# Antibody Fv design against an Actinomycetes monooxygenase

The target is antibiotic biosynthesis monooxygenase from Actinomycetes bacterium, possibly a single domain of it: MIVISGRMRFDPAHRDHALAEIAPVVAATATEEGNVHYRYYADLEDPNVLLLFEEWRDDEALQAHFAQPYVLSFLEQLPTLGMVEASVHRYDVSTKSLMG

Starting Fv, with each chain numbered sequentially: VH: EVQLQESGPSLVKPSQTLSLTCSVTGDSPTKDHWSWIRKFPGNKLEYMGYITDDGYAYYHPSLKSRISITRDTSKNQHYLQLSSVTTEDTATYYCANKGFDYWGEGTLVTVSA VL: DIVLTQSPATLSVTPGDSVSLSCRASQSVFIALHWYQQKSHESPRLLIKYTNILESGIPSRFSGSGSGTDFTLSINSVETEDFGMYFCQQRLFALATFGGGTKLEIK

The predicted pose of the binder on its target:
């Protein structure tokens, strides 16, 4: 299993536009067979910071996601959505267990 | 195909406002974003900022107090204003589209007393 | 600001030589790195977008590679029309930035 954890800051004037353009990417990603979880969350203390949490079955599933035309199109959009900071990490996970 | 052309004065005095127009011709059926870039003597390129067709603007932080980028979608034009210019603002000014596959020809603006 | 450091500053070659130009980013720009050629008194010309995608009308002797922080523009068998300035640019963030350029000149 692959986990992607991202943190992105948006210019305040662009935030609502960014949310609107993110929504269809979330919807399209949810239709990919190899996707286990894909969702953006707002930071509780800074509404201009969005957190991205992704779970993918394996690396093949993640690479298939990166090959999607709508993903490249979204990457091209990011500057115009006012993204000013980002950090994204990949985790290779050996075990996922339900605790609650 | 898209064509861009910068126009405006080639000489501006210190403390004045530099005003340039970018005119866009050809078909652009998709939403785009319009950027201003300048090239200083010595070949240094600086991104100044953009405006989208929807009116979202972003400015280089060092210019934020002096810069305005606006648009008139009915004329297919967008505008750069840079206030309180100094000789350090002497550069060739370009406009470009979202993909930077189309650039204007550039216009040299000299700031001199 | 994302700083892009290009090396070498000047590259002197004979037509027919193969060359590589380097661009290093101060932090990861993923694949959002682009290459431009600029000849004297001309506007910049997009050669390669998103690391390795050749722009329409650009000769196949141009290619790009890299990811994250380290990127390369390669020219296989340099032709006389290839001499000029080469710039890299990142467009991941709202503030795009350019490298300082590499001058490709005849030896």
């Amino acid at each position: 299993m692959i986990v992607i954890s991202g943190r992105m800051r948006f210019d305040p004037a662009h935030r609502d536009h960014a949310l609107a353009e993110i929504a269809p990417v979330v919807a399209a990603t949810a239709t990919e067979e190899g996707n286990v979880h894909y969702r953006y969350y707002a930071d509780l203390e800074d509404p201009n910071v969005l957190l991205l949490f992704e779970e993918w079955r394996d690396d093949e599933a993640l690479q298939a996601h990166f090959a999607q035309p709508y993903v490249l199109s979204f990457l091209e959009q990011l500057p115009t959505l006012g993204m000013v900071e980002a950090s994204v990490h990949r985790y290779d996970v050996s075990t996922k267990s339900l605790m609650g | 195909e898209v064509q861009l052309q910068e126009s405006g004065p080639s000489l501006v005095k210190p403390s004045q406002t530099l005003s340039l127009t970018c005119s866009v011709t050809g078909d652009s059926p998709t939403k785009d974003h319009w950027s201003w870039i300048r090239k200083f003597p010595g070949n240094k390129l600086e991104y100044m900022g953009y405006i989208t067709d929807d009116g979202y603007a972003y400015y280089h932080p060092s210019l934020k107090s002096r810069i305005s980028i606006t648009r008139d979608t009915s004329k297919n034009q967008h505008y750069l204003q840079l206030s309180s210019v100094t000789t350090e603002d002497t550069a060739t000014y370009y406009c470009a589209n979202k993909g930077f596959d189309y650039w204007g020809e550039g216009t040299l603006v000299t700031v001199s007393a | 600001d994302i700083v892009l450091t290009q090396s070498p500053a000047t590259l002197s070659v004979t037509p027919g030589d193969s060359v590589s130009l380097s661009c290093r980013a101060s932090q990861s720009v993923f694949i959002a790195l682009h290459w431009y050629q600029q000849k004297s008194h001309e506007s910049p010309r997009l050669l390669i977008k998103y690391t390795n995608i050749l722009e329409s009308g650009i000769p196949s002797r141009f290619s790009g590679s890299g990811s994250g922080t380290d990127f390369t523009l390669s020219i296989n068998s340099v032709e006389t029309e290839d001499f000029g300035m080469y710039f890299c640019q990142q467009r991941l963030f709202a503030l795009a930035t350019f490298g300082g350029g590499t001058k490709l000149e005849i030896k």

Every structure and effect described here comes from a prediction model, and none from a binding experiment.

## Heavy-chain CDR2 and light-chain CDR3

The first mutant, H:Y50Q, scores far below the starting design, which serves as the baseline (H: and L: mark the binder's heavy and light chains, and unprefixed residues are the target's). H:Tyr50 in CDR-H2 lies against Pro79 and Thr80 and hydrogen-bonds to their backbone and to His14. Glutamine only grazes Pro79, and new hydrogen bonds from H:Tyr58 to Asp11 and His14 do not compensate. The site probably needs the ring's broad surface as well as a polar tip.

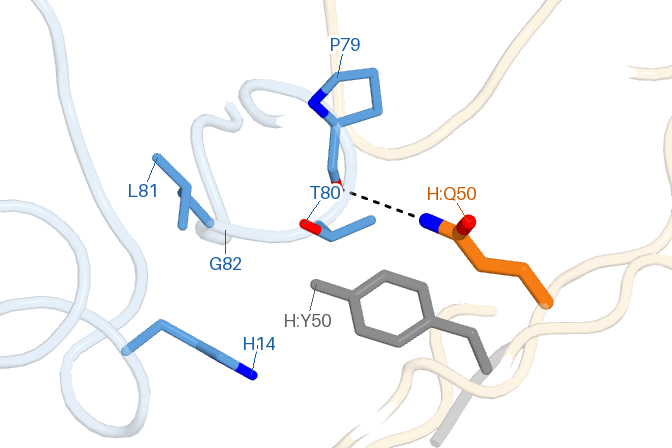
H:Y50Q near target His14, Pro79 and Thr80, with the old side chain in gray, the new one in orange and target residues in blue. Dashes in these pictures mark polar contacts in a single prediction; the text counts only contacts that most of the models share.

H:T52S is predicted to weaken binding sharply. Threonine only brushes Thr80, and serine has no lasting contact. Nearby, H:Tyr50 loses its packing on Pro79 and H:Tyr56 leaves His17, so the missing methyl group may help position the loop's tyrosines.

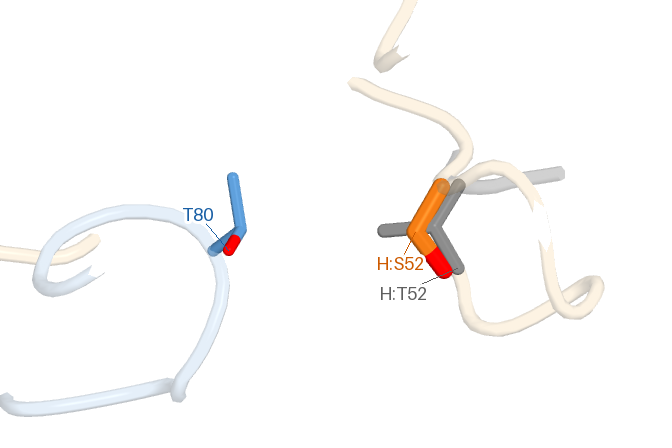
H:T52S beside target Thr80.

With L:L92R in CDR-L3, predicted affinity is essentially unchanged, and leucine stays. Arginine trades contact with Met83 for contact with Ala86, while L:Ile31 and L:Tyr50 come away from Leu75. Its long aliphatic stem may stand in for leucine.

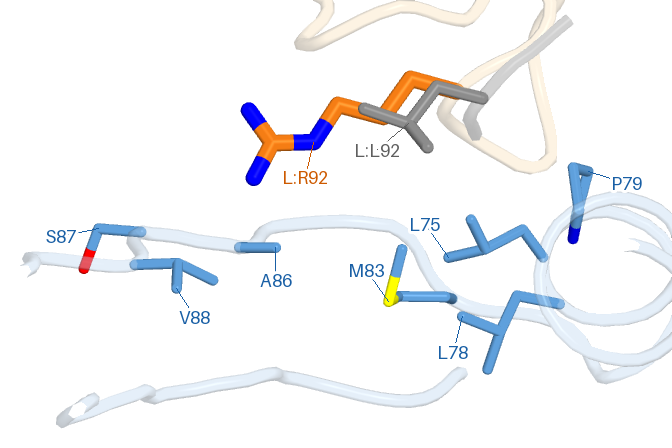
L:L92R with target Leu75, Met83 and Ala86.

H:Y56F is far inferior by the score. This CDR-H2 tyrosine rests on the helical residues His14 and His17, whereas phenylalanine keeps only His14. H:Tyr50 also loses hydrogen bonds to His14 and the Thr80 backbone. The hydroxyl has no hydrogen bond of its own to the target, but may help orient the ring in these polar surroundings.

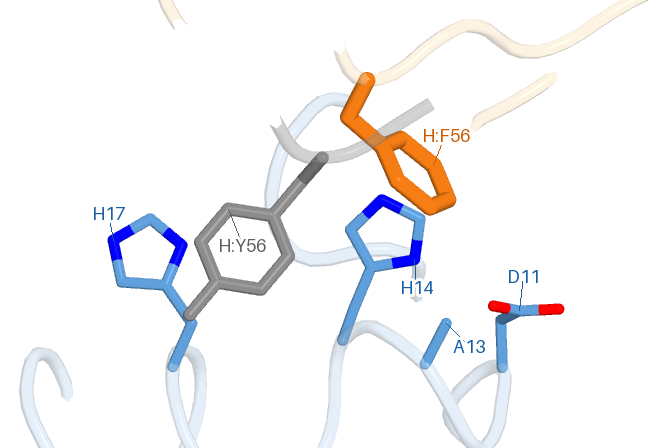
H:Y56F beside target His14 and His17.

## The light chain at the Leu72–Glu76 helix

L:A32L is predicted to improve binding and becomes the baseline. Alanine at this CDR-L1 position makes no steady contact, but leucine reaches Leu75, plausibly covering exposed hydrophobic surface. L:Ile31 gains contact with Phe66, H:Thr52 settles against Thr80, and L:Tyr50 forms a hydrogen bond to the Glu76 backbone. The mutant is superior even though H:Tyr50 loses its bonds to His14 and the Thr80 backbone, so those appear dispensable.

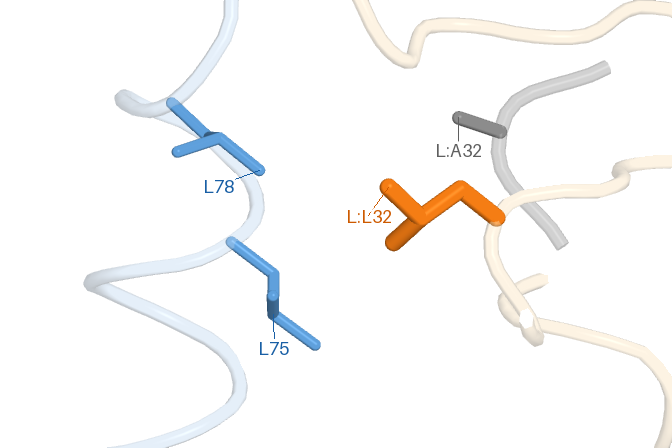
L:A32L near target Leu75 and Leu78.

Predicted affinity decreases steeply with L:L32K. Where leucine sits against Leu75, lysine leaves the model unable to place the complex reliably, so no new contacts can be read. A charge on this nonpolar patch is a likely cause.

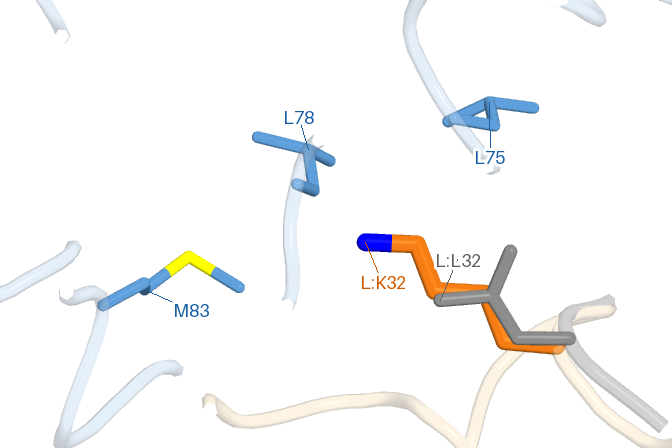
L:L32K near target Leu75, Leu78 and Met83.

L:Y50I scores below the baseline. The CDR-L2 tyrosine spans Leu72 and Leu75 and hydrogen-bonds to the Glu76 backbone, while isoleucine touches only Glu76. New heavy-chain hydrogen bonds to Thr80 and His14 do not offset the loss. A short aliphatic side chain seems unable to replace the ring and hydroxyl along this helix.

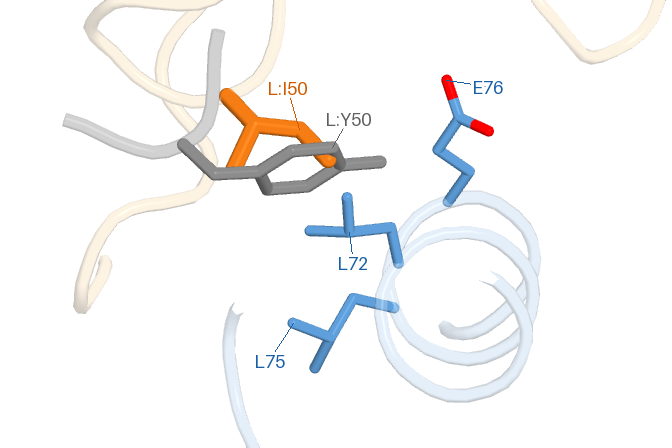
L:Y50I at target Leu72, Leu75 and Glu76.

## Charged and aromatic side chains across the CDRs

H:K31Y is predicted to impair binding severely. In the baseline, this CDR-H1 lysine forms a salt bridge with Glu21 and lies against Gln77. With tyrosine, no dependable binding geometry emerges. Loss of the charge pair is a reasonable explanation, though the ring's bulk could also contribute.

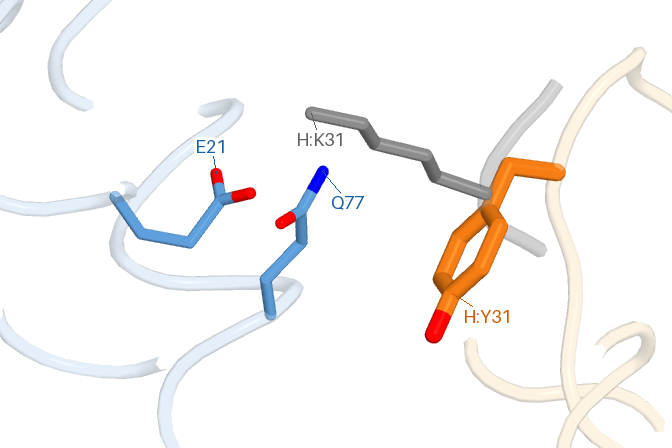
H:K31Y near target Glu21 and Gln77.

The L:F30V mutant scores far below the baseline. The contacts do not explain this: the CDR-L1 phenylalanine has no steady target contact in this baseline, and valine actually gains one with Val88. The ring may support the loop's shape.

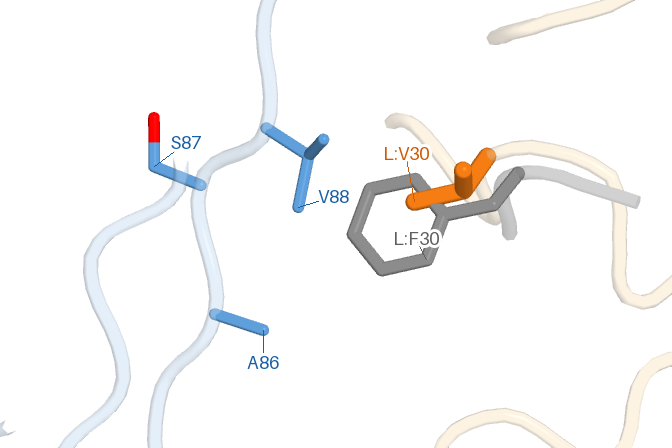
L:F30V beside target Ala86, Ser87 and Val88.

L:F93T causes a large decrease in predicted affinity. The CDR-L3 phenylalanine covers Met83 and the strand residues Val84, Glu85 and Ala86. Threonine only skims Pro79, Met83 and Val84, and although neighboring residues pick up contacts, L:Tyr50 and L:Ile53 both leave Leu72. A small polar side chain probably cannot cover such an extended surface.

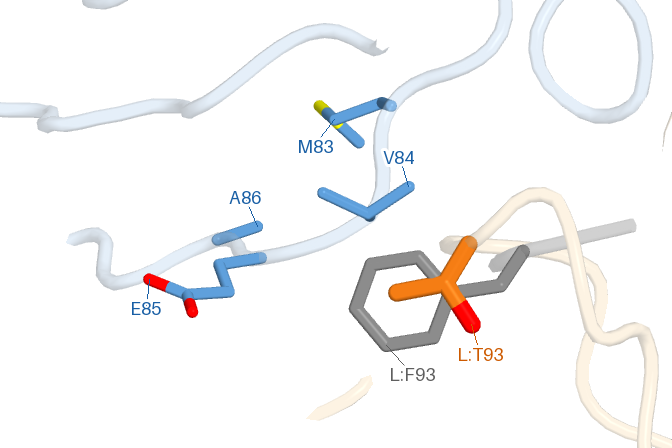
L:F93T along target Met83, Val84, Glu85 and Ala86.

H:K98N in CDR-H3 is also much inferior by the score. Lysine lies against Glu76, whereas the shorter asparagine hardly reaches Glu76 or Gln77, and H:Thr52 slips off Thr80. No salt bridge is modelled here, but both length and positive charge could suit a position next to glutamate.

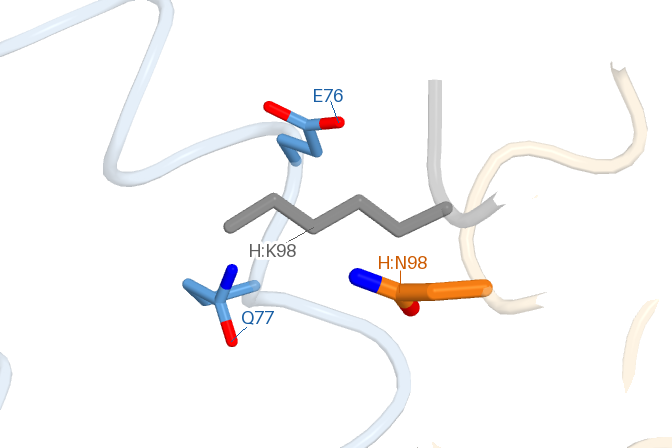
H:K98N near target Glu76 and Gln77.

## CDR2 of each chain

L:Y50M is predicted to weaken binding. Methionine contacts Leu72 and Glu76 but lacks tyrosine's contact with Leu75 and its backbone hydrogen bond. The salt bridge from H:Lys31 to Glu21 also disappears. As with isoleucine, the heavy chain gains hydrogen bonds to Thr80 and His14 without rescuing the mutant, which suggests that hydrophobicity alone is insufficient at L:50.

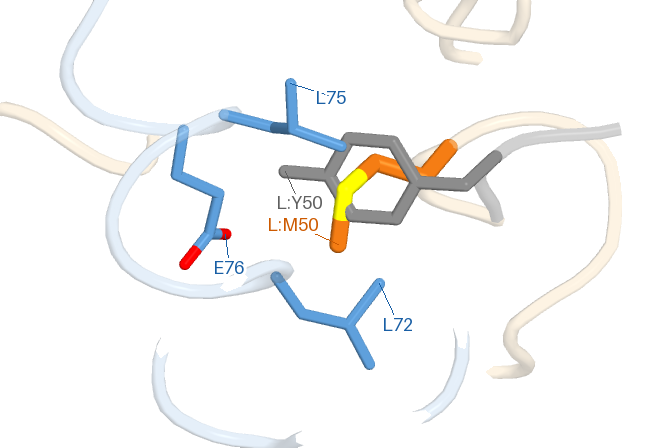
L:Y50M at target Leu72, Leu75 and Glu76.

Predicted affinity increases with H:A57I, which joins L:A32L in the baseline. Neither alanine nor isoleucine makes steady contact with the target from this CDR-H2 position. However, the adjacent H:Tyr56 regains His17, and L:Tyr50 now rests on Glu76. The effect is presumably indirect, with the β-branched side chain perhaps steadying the loop.

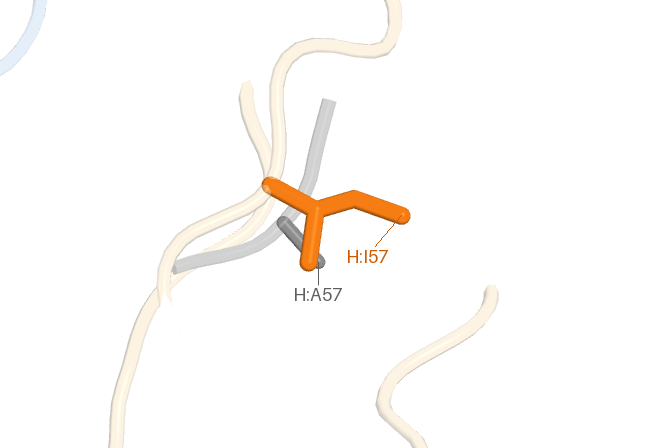
H:A57I, with no target residue close enough to be drawn.

## The light chain near Phe66 and Pro79

L:F30Y scores about level with the baseline and is not carried forward. L:Phe30 now contacts Phe66, whereas tyrosine lies against Val88 and hydrogen-bonds to the backbone of Ala86 and Val88. Meanwhile, L:Leu92 leaves Met83 and L:Tyr50 loses its packing on Glu76. The gains and losses seem to cancel, leaving either ring acceptable.

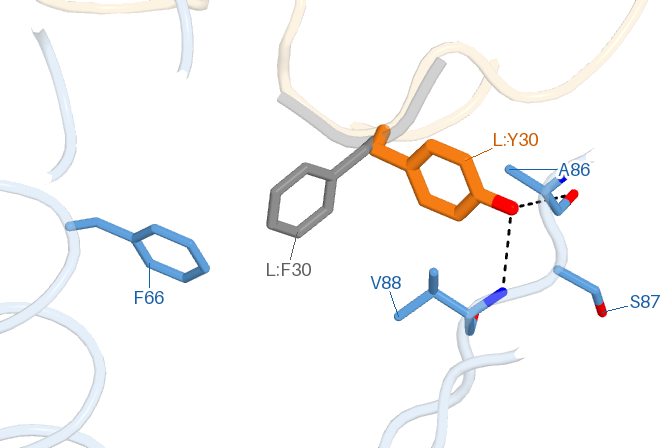
L:F30Y with target Phe66, Ala86 and Val88.

L:I31F is inferior to the baseline by the score. Isoleucine in CDR-L1 touches Phe66, and phenylalanine reaches both Phe66 and Leu75. However, L:Phe30 shifts from Phe66 to Val88, and L:Tyr50 loses its packing on Leu72 and Glu76. The larger ring may gain its extra contact by crowding its neighbors.

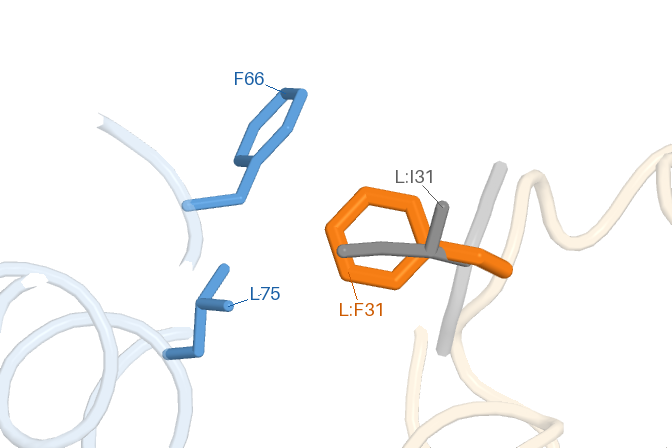
L:I31F beside target Phe66 and Leu75.

L:F30D is predicted to impair binding greatly. Aspartate gives up the Phe66 contact and finds no steady replacement, while L:Tyr50 leaves Leu72 and H:Lys98 leaves Glu76. Charge may be unwelcome here, but neutral valine also scores poorly and tyrosine does not, so the missing aromatic ring is the more consistent explanation.

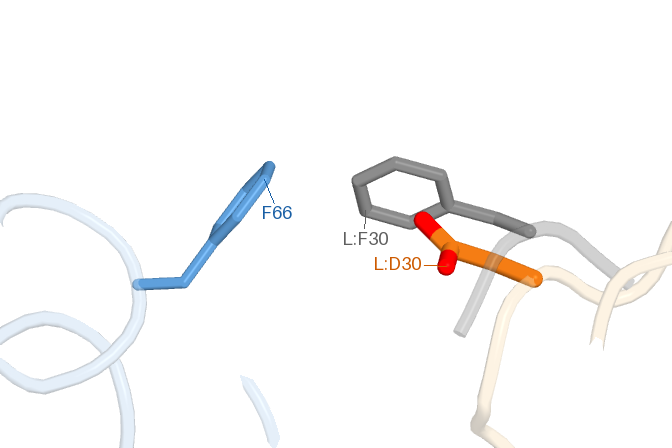
L:F30D near target Phe66.

The L:R91Y mutant scores far below the baseline. Arginine in CDR-L3 only grazes Pro79, while tyrosine presses against Glu76 and Pro79 and hydrogen-bonds to the Glu76 backbone. In exchange, H:Lys98 loses Glu76, H:Tyr50 loses its bond to the Pro79 backbone, and L:Phe30 loses Phe66. The ring probably disturbs established contacts, and removing a positive charge near Glu76 may add to the cost.

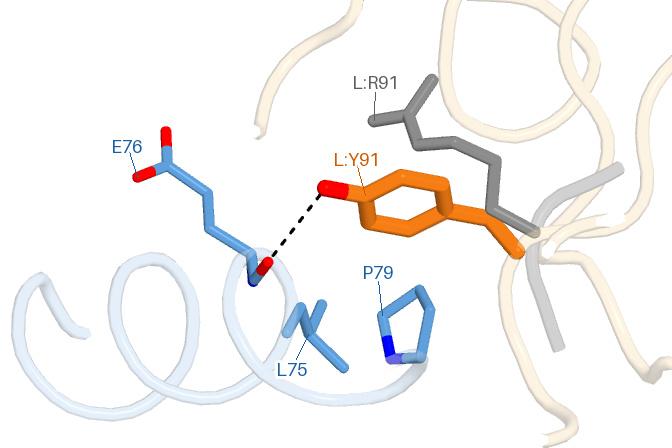
L:R91Y near target Leu75, Glu76 and Pro79.

## The resulting complex

The best design carries L:A32L and H:A57I. It scores far above the starting Fv, and its interface is predicted with confidence.

Its sequence: VH: EVQLQESGPSLVKPSQTLSLTCSVTGDSPTKDHWSWIRKFPGNKLEYMGYITDDGYIYYHPSLKSRISITRDTSKNQHYLQLSSVTTEDTATYYCANKGFDYWGEGTLVTVSA VL: DIVLTQSPATLSVTPGDSVSLSCRASQSVFILLHWYQQKSHESPRLLIKYTNILESGIPSRFSGSGSGTDFTLSINSVETEDFGMYFCQQRLFALATFGGGTKLEIK

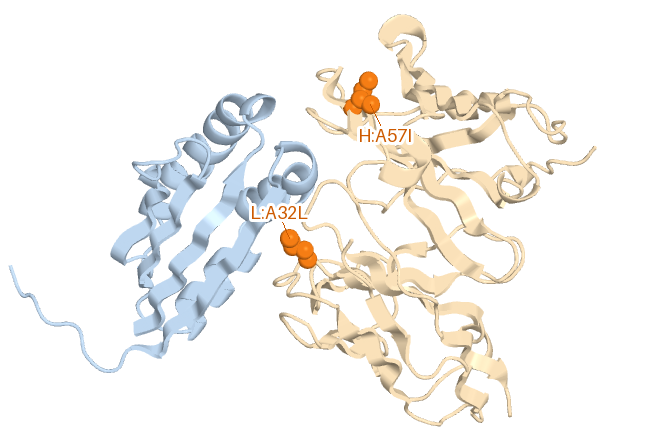
The whole final complex, with the target in pale blue, the binder in pale orange and the side chains changed from the start as orange spheres.

## What the target wants

The predictions favor nonpolar coverage of Phe66, Leu72 and Leu75 by the light chain. This means leucine at L:32, isoleucine over phenylalanine at L:31, and an aromatic ring at L:30. Tyrosine is preferred at L:50, where it both covers the helix and hydrogen-bonds to the Glu76 backbone. The stretch from Met83 to Ala86 favors the broad ring of L:Phe93, while L:92 accepts leucine or arginine.

On the heavy chain, the predictions favor H:Tyr50 and H:Thr52 around Pro79 and Thr80, H:Tyr56 against His14 and His17, and isoleucine at the noncontacting H:57. Lysines suit the two acidic sites, with H:Lys31 at Glu21 and H:Lys98 at Glu76.

They disfavor charge at L:32, small side chains at L:30 or L:93, trimming the CDR-H2 tyrosines or threonine, and new aromatic rings at H:31, L:31 or L:91. An added contact or hydrogen bond is best judged by what the neighboring residues lose in exchange.